The target is a MarR family transcriptional regulator from Holdemania.

Target sequence: MHYEADENELMNLVRSVNNHMNHVLNQFYSPYGLTRPQAIVLSEIERNGPVTVSLLAHRLGMTTSNLCLIAQRLEKSGFLKRKRDPQDQRSVILINTAKSHDLIHQVQENVNEMIRQRLEYTDPENMDKIMEGLRLLNAVMMKQNQGDKACD

Starting binder: SYENFKKNFFMAFDNFDEAADFVDEMINETNKSEEKKKLYKEMLKEIRELEDKGDPRAKEALFLLYRLAFP

In silico complex, binder last:
Amino acid sequence: MHYEADENELMNLVRSVNNHMNHVLNQFYSPYGLTRPQAIVLSEIERNGPVTVSLLAHRLGMTTSNLCLIAQRLEKSGFLKRKRDPQDQRSVILINTAKSHDLIHQVQENVNEMIRQRLEYTDPENMDKIMEGLRLLNAVMMKQNQGDKACD
Amino acid sequence: SYENFKKNFFMAFDNFDEAADFVDEMINETNKSEEKKKLYKEMLKEIRELEDKGDPRAKEALFLLYRLAFP
């Protein structure tokens, strides 16, 4: 007997792994006094470089007003700077600071160290299986998107 | 992507000098070792000298320094 358990189990596993990773990441950011939305904002700027408030709000699925409040608090704490867009004075660009860059890299180091410690007790073959499984899952999900034209 | 990040970076600044001042401030404020800060500051000085001479490579060199120092 083989029923829809495979599709449900896959989605439950993805949800569970995602929830555990988010929980871990939140624990690494909280000692720096950062909320989850604040950490997400800083991480996005670090990944993509300077970005307007409106574009970032769209990417994160939040209102421009909410993002403006988050950015204001982050700027007051020294994690980012707000600058008027040279191309459009009505637009605001968010730029990382050294404090933000250094924090995000420290968190990455802490996460990597946690992973390394767990790997000391894990068979190397299990790590290879995990990596291969994740690569295959990503490839399967990307193939359907590859049939569509990419948006910039 | 590298090209999109580079585009975003330069669009945030009015001119080369403003972008270079931003990189200088990042180097001054980072918690990296004083040895690394000194190296990056010397590289930035050379890149500013390229711009002063009108060398078209200065802009790309500035961005490469930024990404080297803050990957």

All structures and binding effects described here are computed predictions, not measurements.

Trial 1. What does E18->G/E29->N do to the starting binder?

Prediction: The pair ranks worse, leaving the start as the incumbent, or best design so far. In binder helix 2, E18 forms a salt bridge with target K83 that glycine cannot make. Position 29 only grazes target A98 and D102 either way, so the lost bridge is the likelier cause.

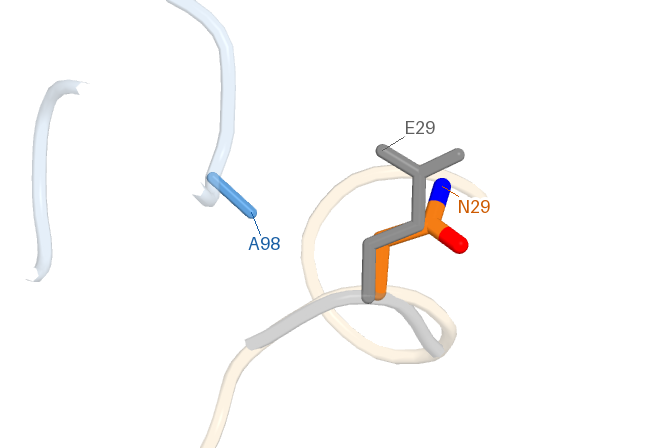
E29->N near target A98, with the old side chain gray, the new one orange and target residues blue. Each close-up shows one of several predicted models, with close polar atoms joined by dashes; only those that persist from model to model count as bonds in the text.

Trial 2. How does the binder fare with N8->M/F13->Y?

Prediction: Binding is predicted to weaken greatly. N8, in helix 1, hydrogen-bonds to the backbone of target N48 and rests against target P50, while loop residue F13 lies on target I95. The variant has no reliable placement. Methionine lacks asparagine's amide and tyrosine adds a hydroxyl, so either could be responsible.

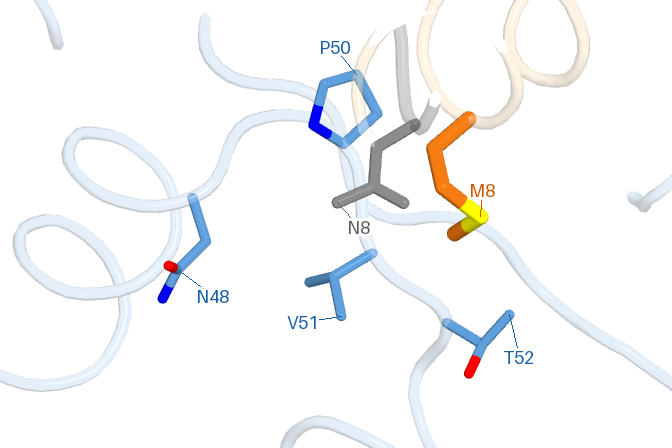
N8->M with target N48, P50, V51 and T52.

Trial 3. What follows from F5->W/N31->Q?

Prediction: Together they are strongly deleterious. F5, in helix 1, covers target R47, N48 and G49, and loop residue N31 contacts target D102, partly through a backbone hydrogen bond. Both replacements are larger and may fit poorly, but the variant's position is too uncertain to tell.

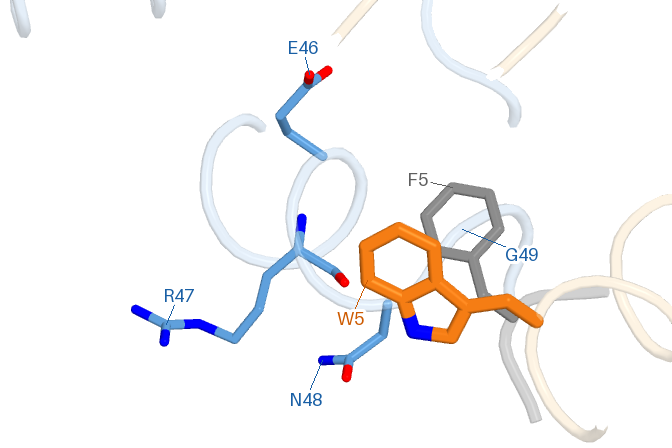
F5->W, overlaid on the earlier pose, with target E46, R47, N48 and G49.

Trial 4. What is the effect of N8->D?

Prediction: This one substitution ranks far worse and leaves no dependable binding arrangement. Aspartate is about the size of asparagine but is charged and cannot donate a side-chain hydrogen bond. Methionine cannot either, suggesting that the backbone of target N48 needs a donor here.

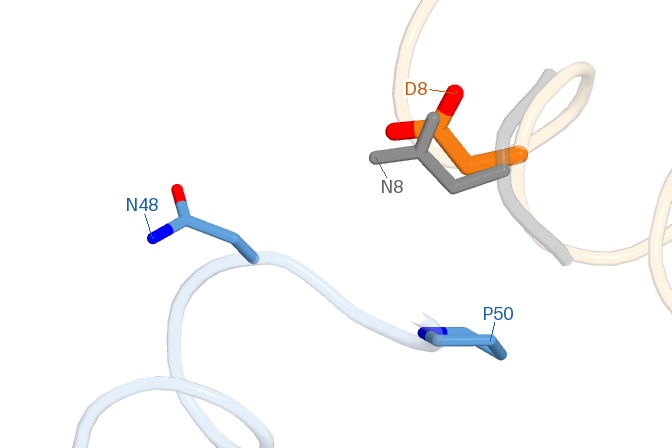
N8->D, overlaid on the earlier pose, with target N48 and P50.

Trial 5. Where does M11->G rank?

Prediction: It ranks better and becomes the incumbent. Position 11, in helix 1, only brushes target D85, P86 and I93 before and after, and binder Y66 loses its hydrogen bond to target N96. These contacts do not explain the gain.

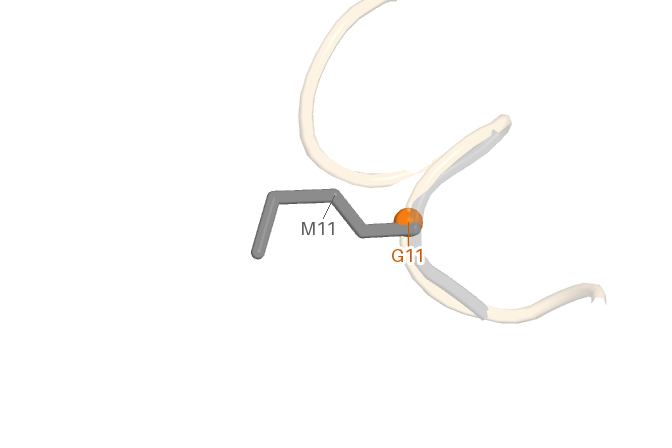
M11->G, with no target residue close enough to be drawn.

Trial 6. How does F9->I/A12->E affect the incumbent?

Prediction: The pair is highly deleterious, and the binder cannot be placed with confidence. In helix 1, F9 hardly reaches target P50, whereas A12 nestles against target P50 and I93 and hydrogen-bonds through its backbone to target K83. A long, charged glutamate probably suits that nonpolar spot badly, though F9->I may contribute.

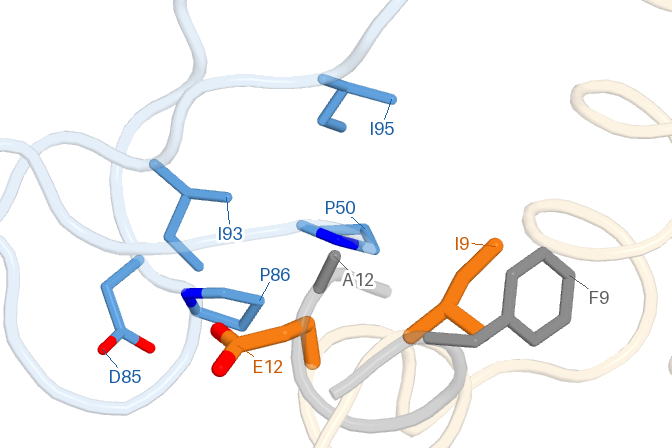
F9->I/A12->E, overlaid on the earlier pose, with target P50, D85, P86, I93 and I95.

Trial 7. What happens with E29->D/F70->R?

Prediction: The variant ranks far worse, with no trustworthy model of the complex. Binder E29 is marginal to the interface, but F70, in the final loop, lies against target H101. Trading that aromatic ring for a flexible, charged chain is the more plausible cause, though the two are not separated.

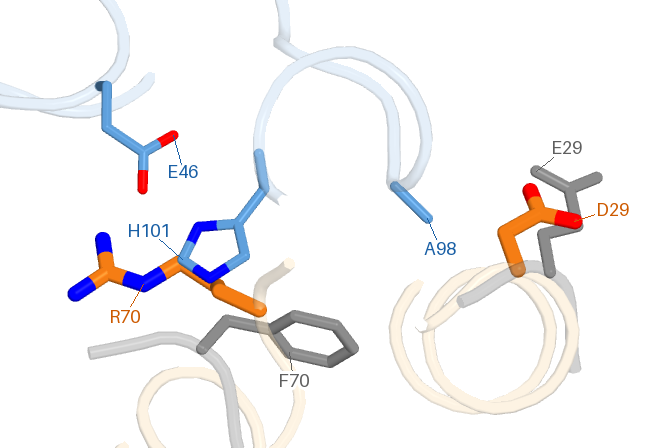
E29->D/F70->R, overlaid on the earlier pose, with target E46, A98 and H101.

Trial 8. What comes of D14->A/F22->H?

Prediction: The pair is beneficial and joins G11 in the new incumbent. Loop position 14 goes from resting on target P86 to skimming it, and in helix 2, histidine keeps phenylalanine's contact with target I95. Binder A12 now also reaches I95, while binder M26 loses target T97. Removing a charge near P86 or settling more closely around I95 might help, but neither substitution can be credited alone.

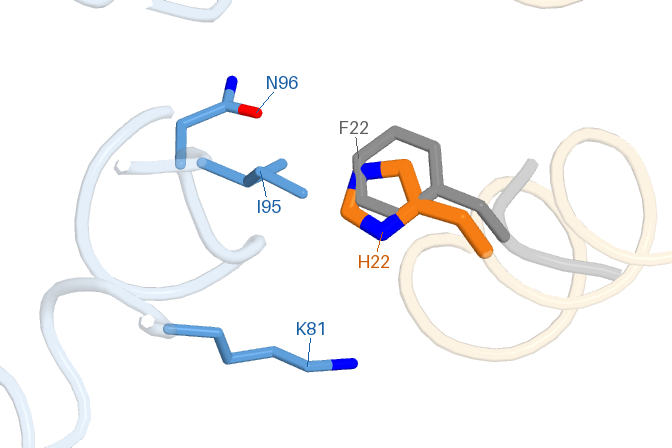
F22->H with target K81, I95 and N96.

Trial 9. How is binding affected by F70->Y?

Prediction: It is expected to weaken sharply. Tyrosine keeps target H101 and adds target A98, and binder M26 regains target T97, yet binder T30 and N31 both lose their hydrogen bonds to target D102. The added hydroxyl may shift this end of the interface, which would fit a site that favors a plain nonpolar ring over tyrosine or arginine.

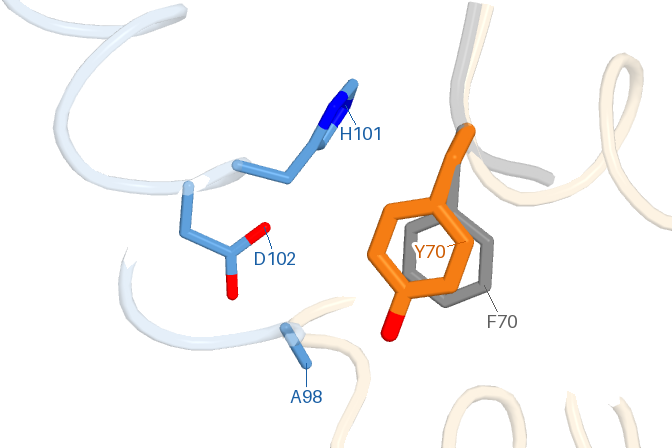
F70->Y with target A98, H101 and D102.

Trial 10. What does E18->V do?

Prediction: It ranks worse. Valine is short and uncharged, so the salt bridge to target K83 gives way to a glancing contact, and binder H22 loses target I95. Together with the glycine variant, this points to a useful role for the negative charge.

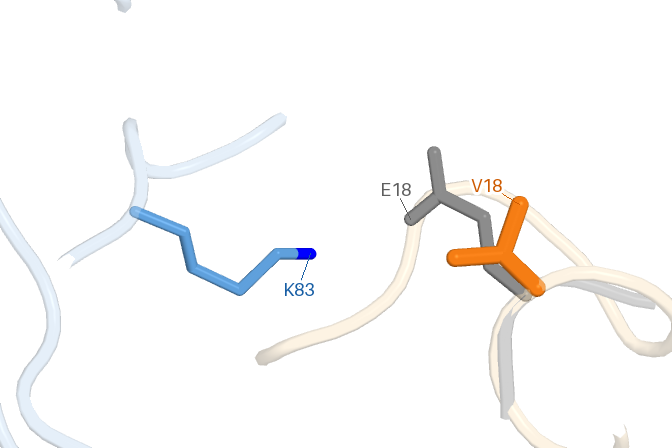
E18->V with target K83.

Trial 11. How does E18->D/M26->R compare with the incumbent?

Prediction: It ranks far worse. Aspartate preserves the bridge to target K83, but where M26 in helix 2 sat against target A98, arginine only grazes target N96, T97, A98 and H101. Binder A12, F13 and H22 all lose target I95, with F13 meeting K83 instead. Either the shorter acid or the bulky arginine could have disturbed this nonpolar cluster.

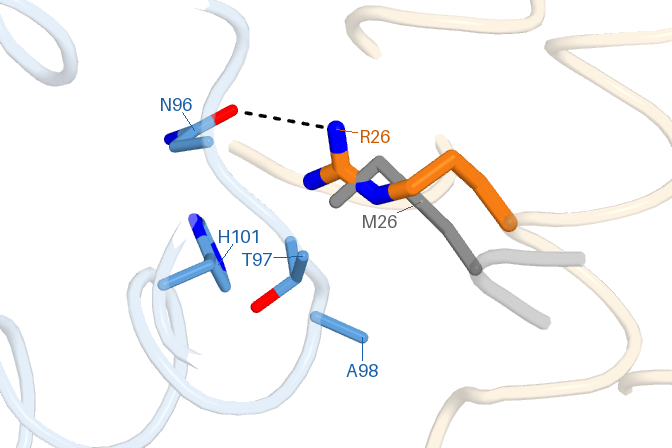
M26->R with target N96, T97, A98 and H101.

Trial 12. What is the result of T30->S?

Prediction: The substitution is about neutral and is not kept. This loop position loses its hydrogen bond to target D102, with serine only brushing D102 and target A98, and binder H22 slips off target I95. Neither contact therefore seems essential.

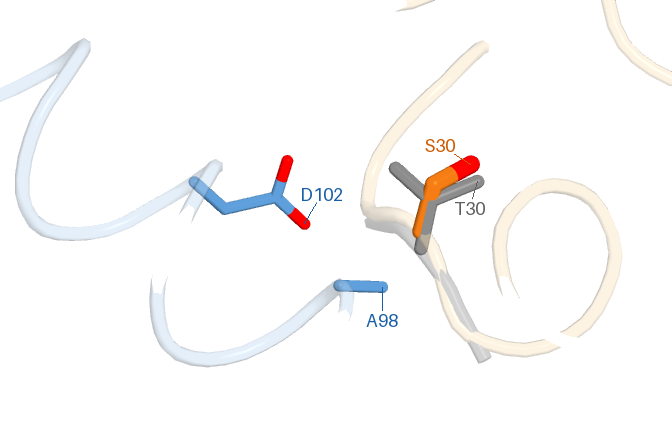
T30->S with target A98 and D102.

Trial 13. Where does N8->H/A12->T leave the binder?

Prediction: Modelled binding is much weaker. Histidine scarcely meets target N48 and P50 and loses the hydrogen bond, so being a possible donor is apparently not enough without asparagine's shape. Threonine still contacts target P50, I93 and I95 but loses the backbone bond to target K83. Both losses could matter.

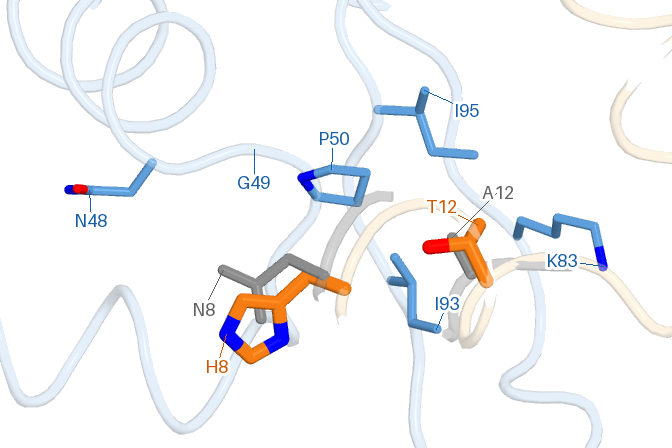
N8->H/A12->T with target N48, G49, P50, K83, I93 and I95.

Trial 14. What is the effect of A12->V/A14->D?

Prediction: The combination is strongly deleterious. Valine retains target P50, I93 and the backbone bond to target K83, but both it and binder F13 lose target I95. The restored aspartate, like alanine, only skims target P86. A branched side chain at 12 may hold the binder off I95, although the returning charge could share the blame.

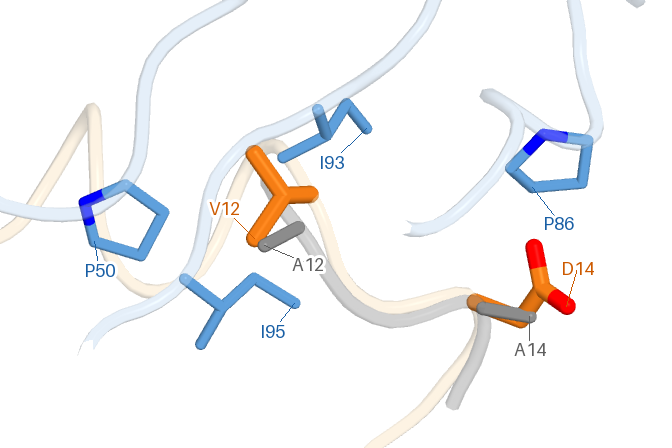
A12->V/A14->D with target P50, P86, I93 and I95.

Trial 15. How does E18->F fare?

Prediction: It ranks far worse. The ring finds target P86 and I93 but gives up the salt bridge with target K83. As with glycine and valine, the charge pairing is gone, and new nonpolar contact does not appear to compensate.

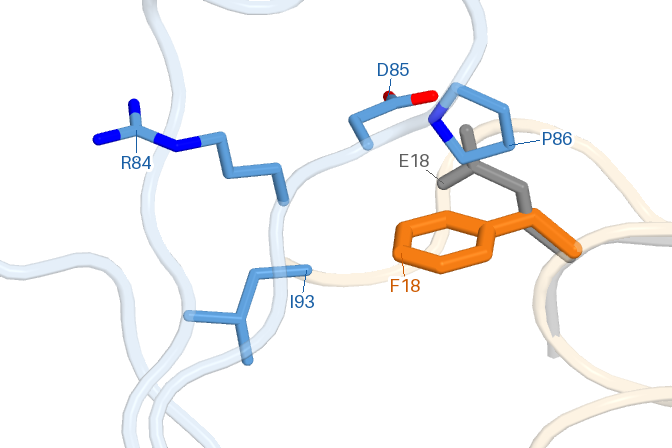
E18->F, with the old binder overlaid on the new pose, and target R84, D85, P86 and I93.

Trial 16. What follows from F5->Q/F70->Q?

Prediction: Binding is predicted to weaken greatly, and no convincing placement emerges. Binder F5 covered target R47, N48 and G49, and binder F70 lay on target H101. Flexible, polar glutamine probably replaces these flat surfaces poorly, though the share of each is unknown.

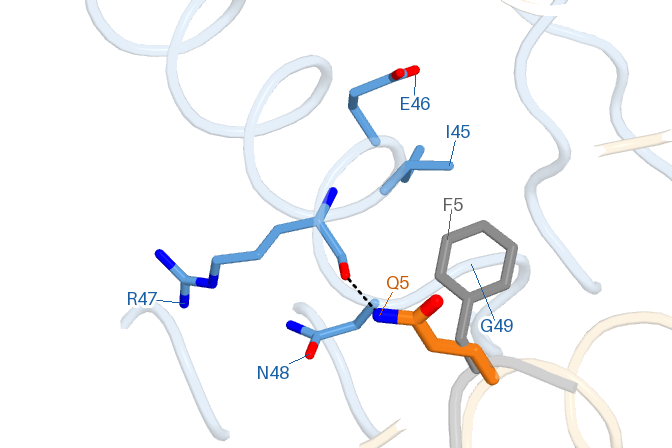
F5->Q with target I45, E46, R47, N48 and G49.

Trial 17. What does A12->E do alone?

Prediction: It is severely deleterious, again leaving the binder's position unresolved, so glutamate does harm without F9->I. Alanine fits against target P50, I93 and I95. The threonine and valine variants, though each carried another substitution, are also consistent with little room there for anything larger.

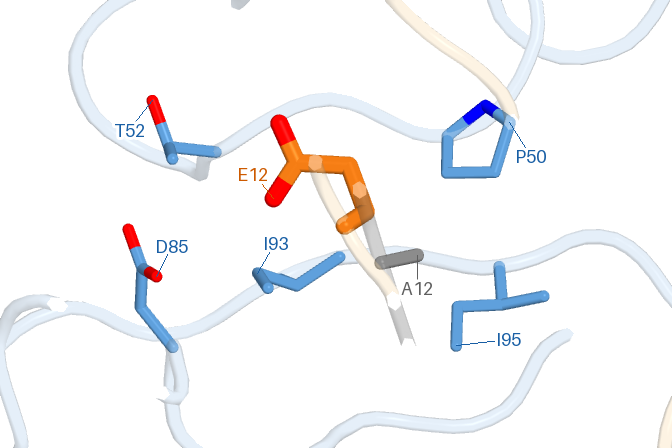
A12->E with target P50, T52, D85, I93 and I95.

Trial 18. How does E29->P rank?

Prediction: It ranks worse. Proline makes fuller contact with target A98 than glutamate did, but binder T30 loses its hydrogen bond to target D102. Since T30->S lost that bond at no clear cost, proline may instead be straining the end of helix 2.

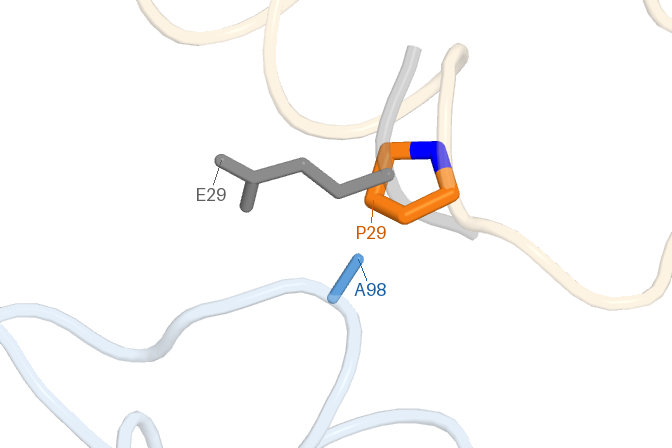
E29->P with target A98.

The best design overall is the incumbent from trial 8, carrying M11->G/D14->A/F22->H. It ranks far better than the start, and its interface is confidently predicted, with the hydrogen bond from binder Y66 to target N96 present again.

Final binder: SYENFKKNFFGAFANFDEAADHVDEMINETNKSEEKKKLYKEMLKEIRELEDKGDPRAKEALFLLYRLAFP

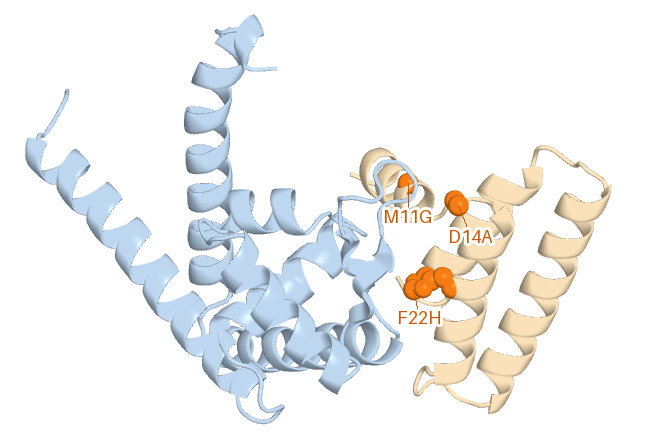
The final complex, with the target pale blue, the binder pale orange and the side chains that differ from the start as orange spheres.

The predictions favor a binder that fits closely over target P50, I93 and I95, using a small alanine at 12 with the rings of F13 and H22 alongside. Around this patch they favor asparagine at 8 for the backbone of target N48, glutamate at 18 for target K83, and phenylalanine at 70 for target H101. Glycine at 11 is preferred to methionine, and A14 and H22 are favored as a pair.

Binder F5 on target R47 to G49, M26 on target A98 and N31 at target D102 look worth keeping, though they were only changed alongside other positions. The salt bridge from binder E25 to target K81 and the Y66 hydrogen bond appear in the final model, but neither residue was varied. Position 30 tolerates serine.

The predictions argue against bulk or charge at 12, losing the amide at 8 or the acid at 18, polar groups at 70, and proline at 29. Added contact does not appear to pay when it costs the salt bridge to target K83 or unsettles neighboring interactions.